# An antibody Fv against a DUF2218 protein

The target is the DUF2218 domain-containing protein from Marinagarivorans algicola.

Target sequence: MMNYQKINQATAYVSSEKSGFLMAKLSRHFSHKIDVQYTEKATVMTFSIGVCKIFIEKNLLRIECASPSVDELKELMDVIKSHFDRFASKEGVTVTWS

Starting Fv, numbered sequentially along each chain: VH: EVQLQQSGPELVKPGASVKMSCKASGYISEKDYIHWVKQKPGQGLEWIGYIQLYTGDTKYNEKFKGKATLTSDKSSSTAYMELSSLTSEDSAVYYCARLWFTYYWGQGTLVTVSA VL: DIVMTQSPATLSVTPGDRVSLSCRASQSIDIDLHWYRQKSHESPRLLIKYVSSLMSGIPSRFSGSGSGSDFTLSINSVEPEDVGVYYCQNDYKVPITFGSGTKLEIK

The two are predicted to dock like this:
């Protein structure tokens, strides 16, 4: 991997009419375990295995994960996708990493 | 690969204290947590608490407040647990583990409290 | 504290049987439910994280399902190597709690 964006980083875009609710639910869920800096338009979740940032513009969530290693990035991506997909199951939206 | 290496078994007398260690090797984040878990022979798993290795921040299960004390040495990536005022109820295997997001367990430290 | 209730306490089975192990949380824990197997004289080994995600190296005969407060670990066709005690674990919040275990043994 020669591009900085491809080394230990992953991004997903998700369209959802409940984008604000989903970001808030994810943030609240993890706030018991990690540092979460949350606003209506963005959240920064600092895990021991990396950082996940989510940004909302209207109904679009941009989810960014970055980790110190490839293995930790894969684990962080699994954590985020597992929770997001379950929380969004009624809408049938899922995280697909770019 | 992260590994957790625990100190060897301890044979101690009632009323004494014991301090055991858990050294993390491999990559470990400044935000990493080391959890401690008790398992009496033939019994289930009981969470004692955690320590954040680099800050020293701790959280304890109420059942173990006053019994267990967690400390860390960030320069060596080592967590410590001290058990005080030992009784036979403290005889157990004590595990250190990374239970949030990574799920690695040490091999356990056997503590035997014998009159 | 979140109480994790496992059933049955013991399963005695024949190789090839399909088995299901139950774990119920005293309140919703979303998907923060993990399954371990512990063999004699060993540390617990994580089999499944977040209800249904199999760990690397765990055979596909293992699966997990459920959400909220009711969870199941299934073994499609039990093999002799599956003997051990199975624990569910919640890490939704502290204190982290474990079920009392299900002992799987071969008849």
């Amino acid at each position: 991997m020669m591009n900085y964006q491809k080394i230990n980083q992953a991004t997903a875009y998700v369209s959802s009419e409940k984008s604000g609710f989903l970001m808030a639910k994810l943030s609240r869920h993890f706030s018991h375990k990690i540092d979460v800096q949350y606003t209506e338009k963005a959240t920064v979740m600092t895990f021991s295995i990396g950082v996940c940032k989510i940004f909302i513009e209207k109904n679009l969530l941009r989810i960014e994960c970055a980790s110190p290693s490839v293995d930790e990035l894969k684990e962080l991506m699994d954590v985020i996708k597992s929770h997001f997909d379950r929380f969004a199951s009624k809408e049938g939206v899922t995280v697909t990493w770019s | 690969e992260v590994q957790l290496q625990q100190s060897g078994p301890e044979l101690v007398k009632p009323g004494a204290s014991v301090k055991m260690s858990c050294k993390a090797s491999g990559y470990i984040s400044e935000k990493d947590y080391i959890h401690w878990v008790k398992q009496k022979p033939g019994q289930g798993l009981e969470w004692i608490g955690y320590i954040q290795l680099y800050t020293g921040d701790t959280k304890y299960n109420e059942k173990f407040k006053g019994k267990a004390t967690l400390t860390s040495d960030k320069s060596s990536s080592t967590a410590y647990m001290e058990l005080s005022s030992l009784t036979s109820e403290d005889s157990a295997v004590y595990y250190c583990a990374r239970l949030w997001f990574t799920y690695y367990w040490g091999q356990g430290t056997l503590v035997t409290v014998s009159a | 504290d979140i109480v994790m209730t496992q059933s049955p306490a013991t399963l005695s089975v024949t190789p090839g049987d399909r088995v299901s192990l139950s774990c119920r949380a005293s309140q919703s824990i979303d998907i923060d439910l993990h399954w371990y197997r512990q063999k004699s004289h060993e540390s617990p080994r994580l089999l499944i994280k977040y209800v249904s995600s199999l760990m690397s190296g765990i055979p596909s005969r293992f699966s997990g399902s459920g959400s909220g407060s009711d969870f199941t670990l299934s073994i499609n066709s039990v093999e002799p190597e599956d003997v051990g005690v199975y624990y569910c674990q919640n890490d939704y919040k502290v204190p982290i709690t474990f079920g009392s275990g299900t002992k799987l043994e071969i008849k």

Every structure and outcome here is a computed prediction, not a measurement.

## CDR-L1 and the heavy-chain loops

Q: Is the VL D32→L candidate predicted to bind more tightly than the starting design?

A: No, far less tightly. In CDR-L1, D32 hydrogen-bonds to target H29 and H83 and forms a salt bridge with target K33. Leucine can do neither, which probably explains why no reliable binding mode emerges. The starting design remains the current lead.

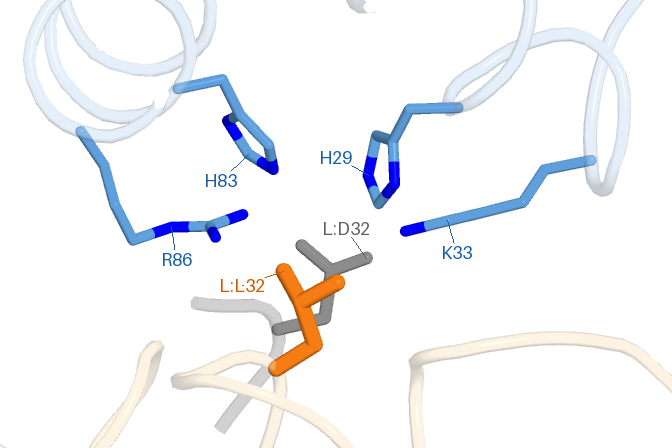
VL D32→L near target H29, K33, H83 and R86, with the old side chain gray, the new one orange and target residues blue. Only one of the repeated predictions is pictured each time, with dashes for its possible hydrogen bonds; a bond that most other predictions lack is treated as absent in the text.

Q: For predicted binding, is VH K31→Q an improvement or a regression?

A: Neither; it performs about on par. This CDR-H1 lysine rests against target T46, while glutamine also reaches F47 and S48. The charge seems dispensable and the extra contact brings no clear gain, so the lead keeps lysine.

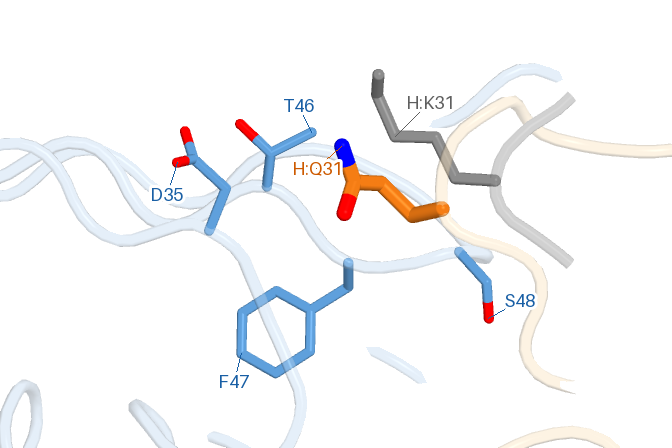
VH K31→Q beside target D35, T46, F47 and S48.

Q: Weaker or stronger in the model: the candidate with VH D32→G, VH F101→Y, VL I31→V and VL Y50→H?

A: Much weaker, with no dependable placement. In the lead, VH F101 of CDR-H3 nestles among target F30, K33, I34, F47, I49 and V79, a mostly hydrophobic pocket that may resent tyrosine's hydroxyl. VL I31 and Y50 lie against the target helix bearing H83, and VH D32 grazes target S48. Any of the four substitutions could contribute, and none is kept.

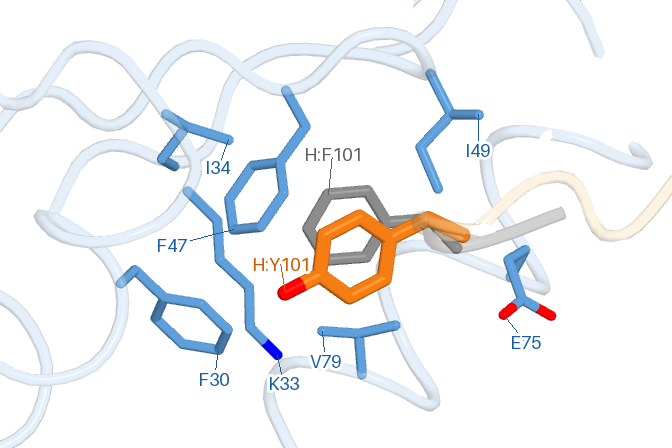
VH F101→Y among target F30, K33, I34, F47, I49, E75 and V79.

Q: Up, down or flat: predicted binding after VL D32→V?

A: Sharply down, and the Fv cannot be placed with confidence. Valine is smaller than leucine, yet equally unable to pair with target H29, K33 and H83. Lost polar chemistry is therefore a likelier cause than bulk alone, and aspartate stays.

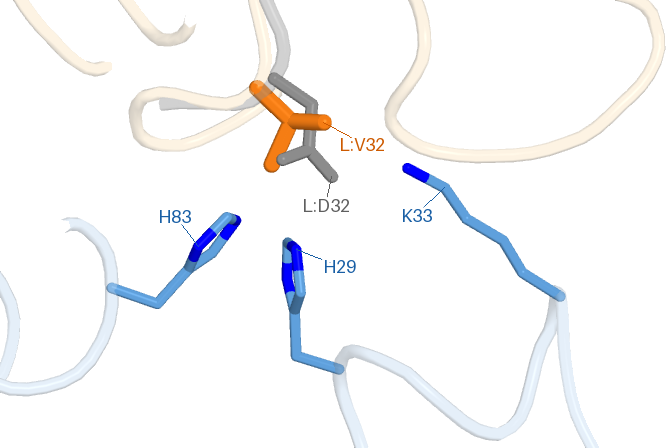
VL D32→V laid onto the earlier design's pose, near target H29, K33 and H83.

## CDR-H3 and the light-chain contacts

Q: Does VH W100→F make the Fv a weaker binder in the prediction?

A: No, a stronger one, and it becomes the current lead. Both rings lie against target K33. Elsewhere, VL Y92 gains packing and a hydrogen bond with target H32, and VH Y33 takes up contact with target S48 as VH S29 loses its packing there. A more compact aromatic ring may let the neighbouring loops settle better.

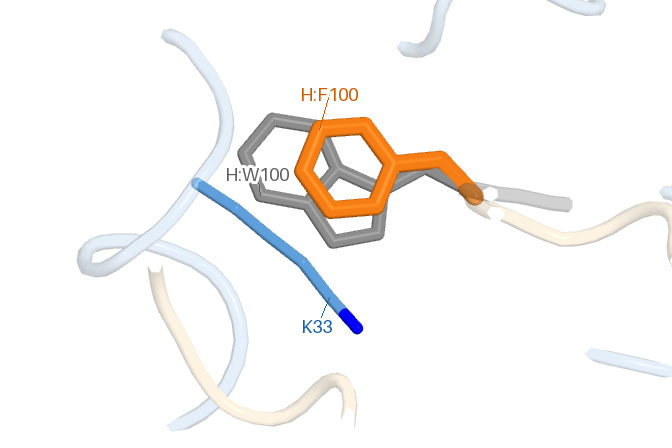
VH W100→F beside target K33.

Q: With VH Y27→F, VL D32→F, VL K49→S and VL Y92→N, is binding expected to be tighter than the current lead's?

A: No, far looser, with no credible complex predicted. VL D32 again loses its carboxylate, framework residue VL K49 can no longer form salt bridges with target E75 and D78, and VL Y92 loses the ring that covers target H29 and H32. VH Y27, against target P68, S69 and E72, sheds its hydroxyl. Earlier candidates make VL D32 a suspect, but the effects cannot be separated. The lead stands.

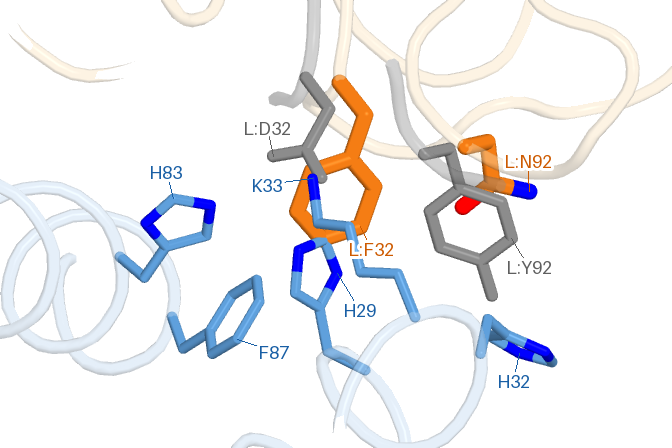
VL D32→F and VL Y92→N laid onto the earlier design's pose, near target H29, H32, K33, H83 and F87.

Q: Is the combination of VH Y27→W, VL S52→G, VL D91→T and VL Y92→D a predicted improvement or a regression?

A: A large regression, so it is dropped. In CDR-L3, threonine at 91 keeps the backbone hydrogen bond to target K33 but loses the salt bridge. Aspartate at 92 bonds to target H32 through its backbone, without tyrosine's packing. VH W27 only skims the target, and VL G52 gives up a faint contact with target R86. Lost charge pairing and lost packing may both matter.

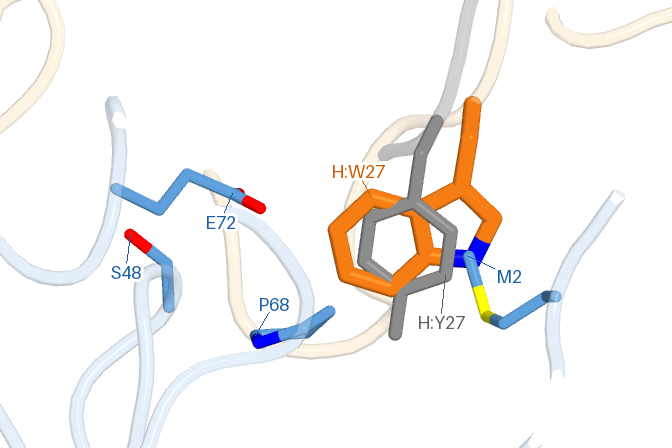
VH Y27→W near target M2, S48, P68 and E72, with the old binder laid onto the new pose.

Q: Weaker or stronger, as computed: the Fv with VL I31→F?

A: Weaker. This CDR-L1 isoleucine lies along a target helix, against S82, H83 and R86. Phenylalanine keeps the last two but trades S82 for F87, and VL Y50 also loses target S82. The larger ring may disturb the fit along the helix, and isoleucine is retained.

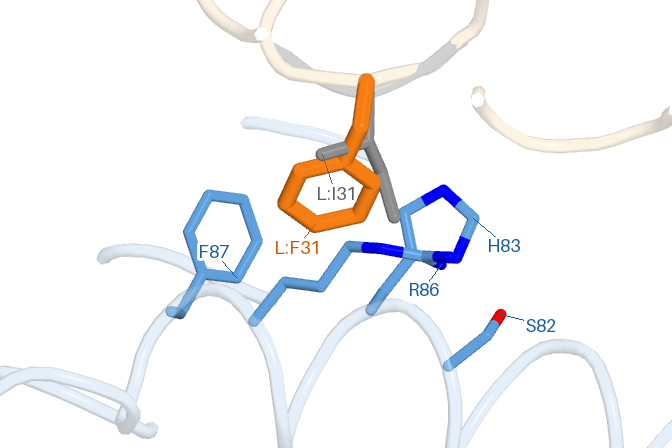
VL I31→F against target S82, H83, R86 and F87.

Q: Does predicted binding go up, go down or stay flat after VH F101→V?

A: Far down. Valine still touches target F47 and I49 but no longer reaches F30, K33, I34 or V79. VL D30 gains a salt bridge to target R86 while losing its hydrogen bond to H29. Being hydrophobic is apparently not enough: the side chain must also fill the pocket. F101 stays.

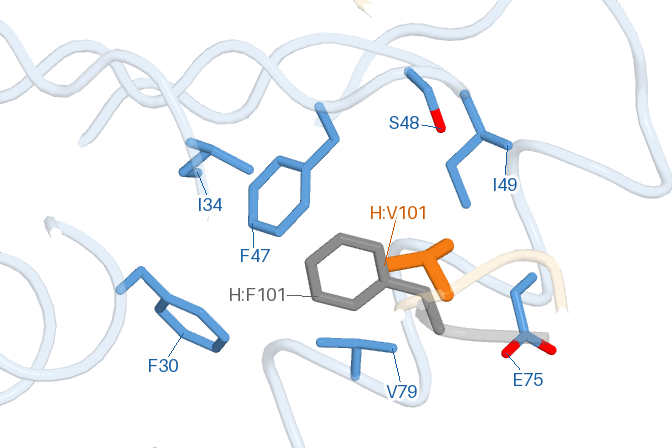
VH F101→V among target F30, I34, F47, S48, I49, E75 and V79.

## CDR-H1, CDR-H2 and the contacts around target K33

Q: Is VH S29→F expected to weaken binding?

A: Yes, it is predicted to be weaker. This CDR-H1 serine hydrogen-bonds to the backbone of S48, in a target loop. Phenylalanine replaces that bond with packing against target S48, I49 and P68. The added surface seems a poor exchange for a small polar group, so serine remains.

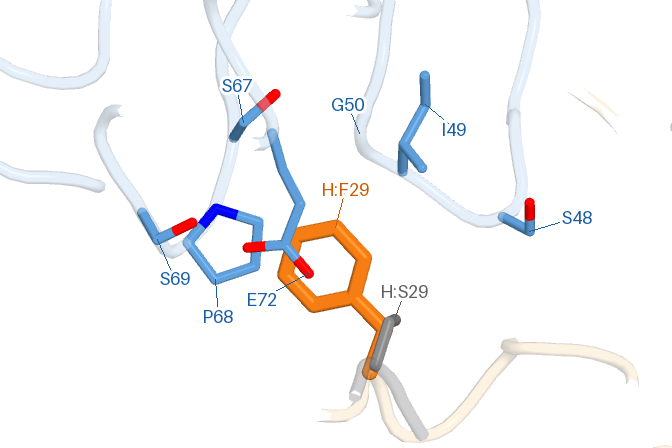
VH S29→F near target S48, I49, G50, S67, P68, S69 and E72.

Q: Does the candidate with VH K31→Y, VH Q52→K, VL D32→E and VL S53→T bind more tightly than the current lead in the model?

A: Yes, and all four are carried forward. VH K52 in CDR-H2 forms a salt bridge with target D35, where glutamine had no stable contact. VL E32 preserves aspartate's hydrogen bonds and salt bridge, while its longer chain also packs against target H29 and H83. VH Y31 keeps target T46 but loses S48, and VL 53 stays clear of the target. The new charge pair and the longer acid are plausible contributors, though neither is tested alone.

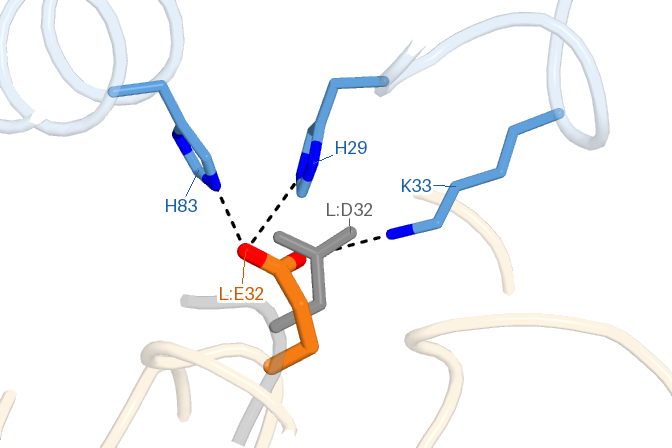
VL D32→E beside target H29, K33 and H83.

Q: Is VL D91→T, on its own, an improvement or a regression in predicted binding?

A: A regression. Aspartate packs against target K33 and pairs with its charge, while its backbone bonds to target H32. Threonine leaves only a backbone hydrogen bond to K33, and VL E32 loses its packing on target H83. A new bond from VH Y103 to target E75 does not make up the difference. The lysine seems to favor a second acidic partner, so D91 stays.

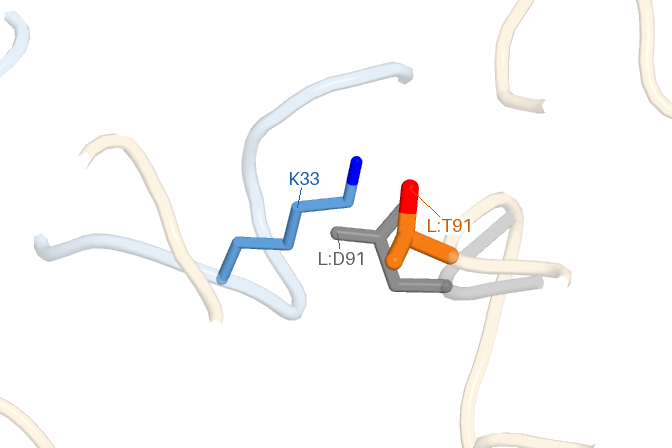
VL D91→T beside target K33.

Q: Weaker or stronger, by prediction: the Fv with VH Y50→N?

A: Stronger, making it the current lead. This CDR-H2 tyrosine only brushes target H32, and asparagine makes no lasting contact. VH Y33 even loses a hydrogen bond to the backbone of target I34. The contacts do not explain the gain.

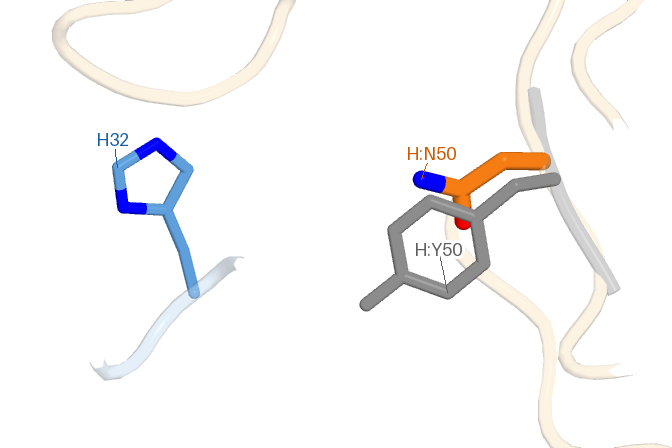
VH Y50→N near target H32.

## The aromatic pair in CDR-H3 and its surroundings

Q: Up, down or flat: modelled binding after VH F100→G, VH F101→G, VL Y50→T and VL D91→G?

A: Steeply down, with no convincing bound arrangement. The glycines remove the ring against target K33, the ring in the hydrophobic pocket and one salt bridge to K33. Threonine replaces the VL ring that covers target V79 and H83. The losses at VH 101 and VL 91 echo earlier single substitutions, but each one's share is unknown. None is kept.

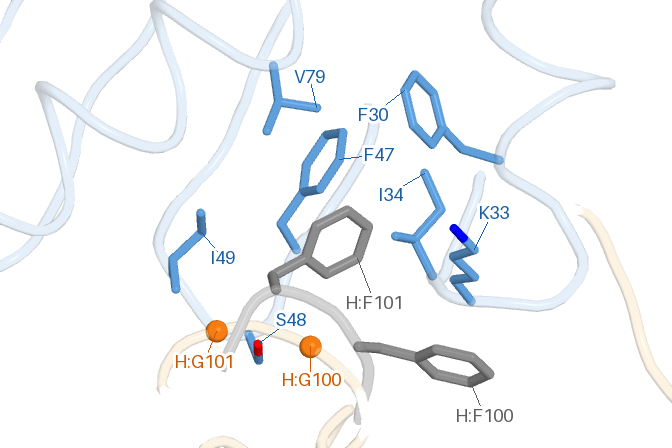
VH F101→G and VH F100→G laid onto the earlier design's pose, near target F30, K33, I34, F47, S48, I49 and V79.

Q: Do VH Y31→N, VL I31→Y, VL E32→S and VL D91→Q together make a weaker predicted binder?

A: Yes, much weaker, and its position on the target is uncertain. Both acids that pair with target K33 become neutral. VL 31, against target H83 and R86, again receives a bulky ring, while VH 31 loses the ring lying on target D35 and T46. Leaving K33 without its charge partners is a likely cause, though not an isolated one. The lead is unchanged.

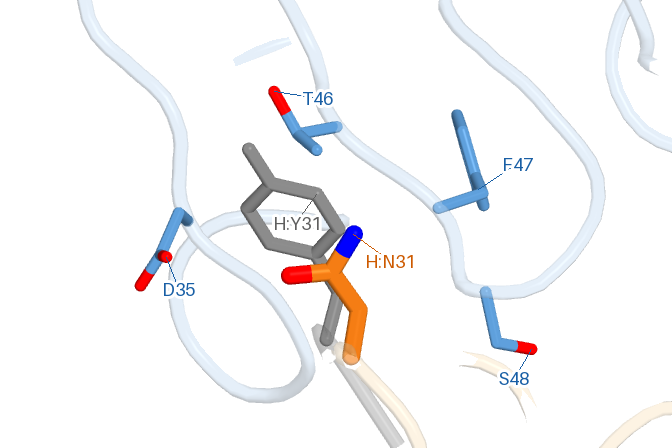
VH Y31→N near target D35, T46, F47 and S48.

Q: Is the VH F100→V candidate predicted to bind more tightly than the current lead?

A: No, far less tightly, and no trustworthy pose is found. Phenylalanine, like tryptophan before it, offers a flat aromatic face to target K33. Short, branched valine probably cannot cover the long lysine side chain in the same way, so F100 stays.

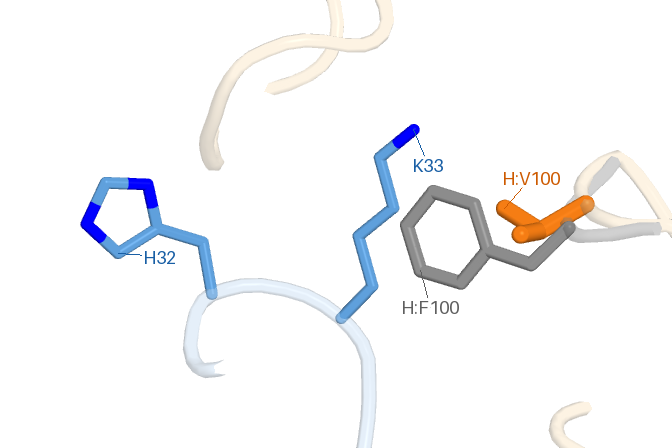
VH F100→V near target H32 and K33.

Q: For computed binding, is VH D32→N an improvement or a regression?

A: A large regression, and it is set aside. This CDR-H1 aspartate rests on target S48, whereas asparagine holds no steady contact. Nearby, VH Y31 loses target D35 and VH Y33 loses target K33, although VH S29 regains its bond to the backbone of target S48. The carboxylate may help position the loop, but its own modest contact does not explain so large a drop.

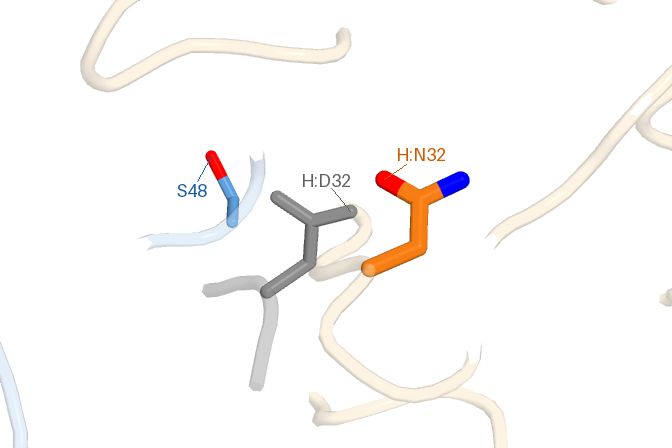
VH D32→N beside target S48.

## The whole interface

The best design overall is the lead that emerges from VH Y50→N. It carries VH K31→Y, Y50→N, Q52→K and W100→F, with VL D32→E and S53→T. Its modelled interface is confident, and it is predicted to bind far better than the start.

Final sequence: VH: EVQLQQSGPELVKPGASVKMSCKASGYISEYDYIHWVKQKPGQGLEWIGNIKLYTGDTKYNEKFKGKATLTSDKSSSTAYMELSSLTSEDSAVYYCARLFFTYYWGQGTLVTVSA VL: DIVMTQSPATLSVTPGDRVSLSCRASQSIDIELHWYRQKSHESPRLLIKYVSTLMSGIPSRFSGSGSGSDFTLSINSVEPEDVGVYYCQNDYKVPITFGSGTKLEIK

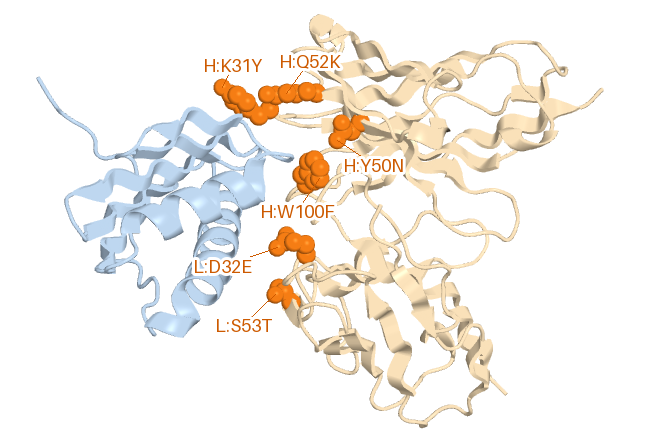
The final complex, with the target pale blue, the binder pale orange and side chains that differ from the start as orange spheres.

The predictions favor an interface built around target K33 and the hydrophobic pocket beside it. VH 101 should fill that pocket with phenylalanine, and VH 100 should lay an aromatic ring against K33, preferably phenylalanine over tryptophan. Acids at VL 32 and VL 91 pair with the lysine, and the one at VL 32 also hydrogen-bonds to target H29 and H83.

Around this core, the predictions favor isoleucine at VL 31, serine at VH 29, aspartate at VH 32 and asparagine over tyrosine at VH 50. The best design also pairs VH K52 with target D35 and VL K49 with target E75, and packs VL Y50 and Y92 against the target, although none of these is tested alone.

The changes they disfavor are hydrophobic residues at VL 32, valine in place of either CDR-H3 phenylalanine, bulky rings at VL 31 or VH 29, and loss of the acid at VL 91 or VH 32.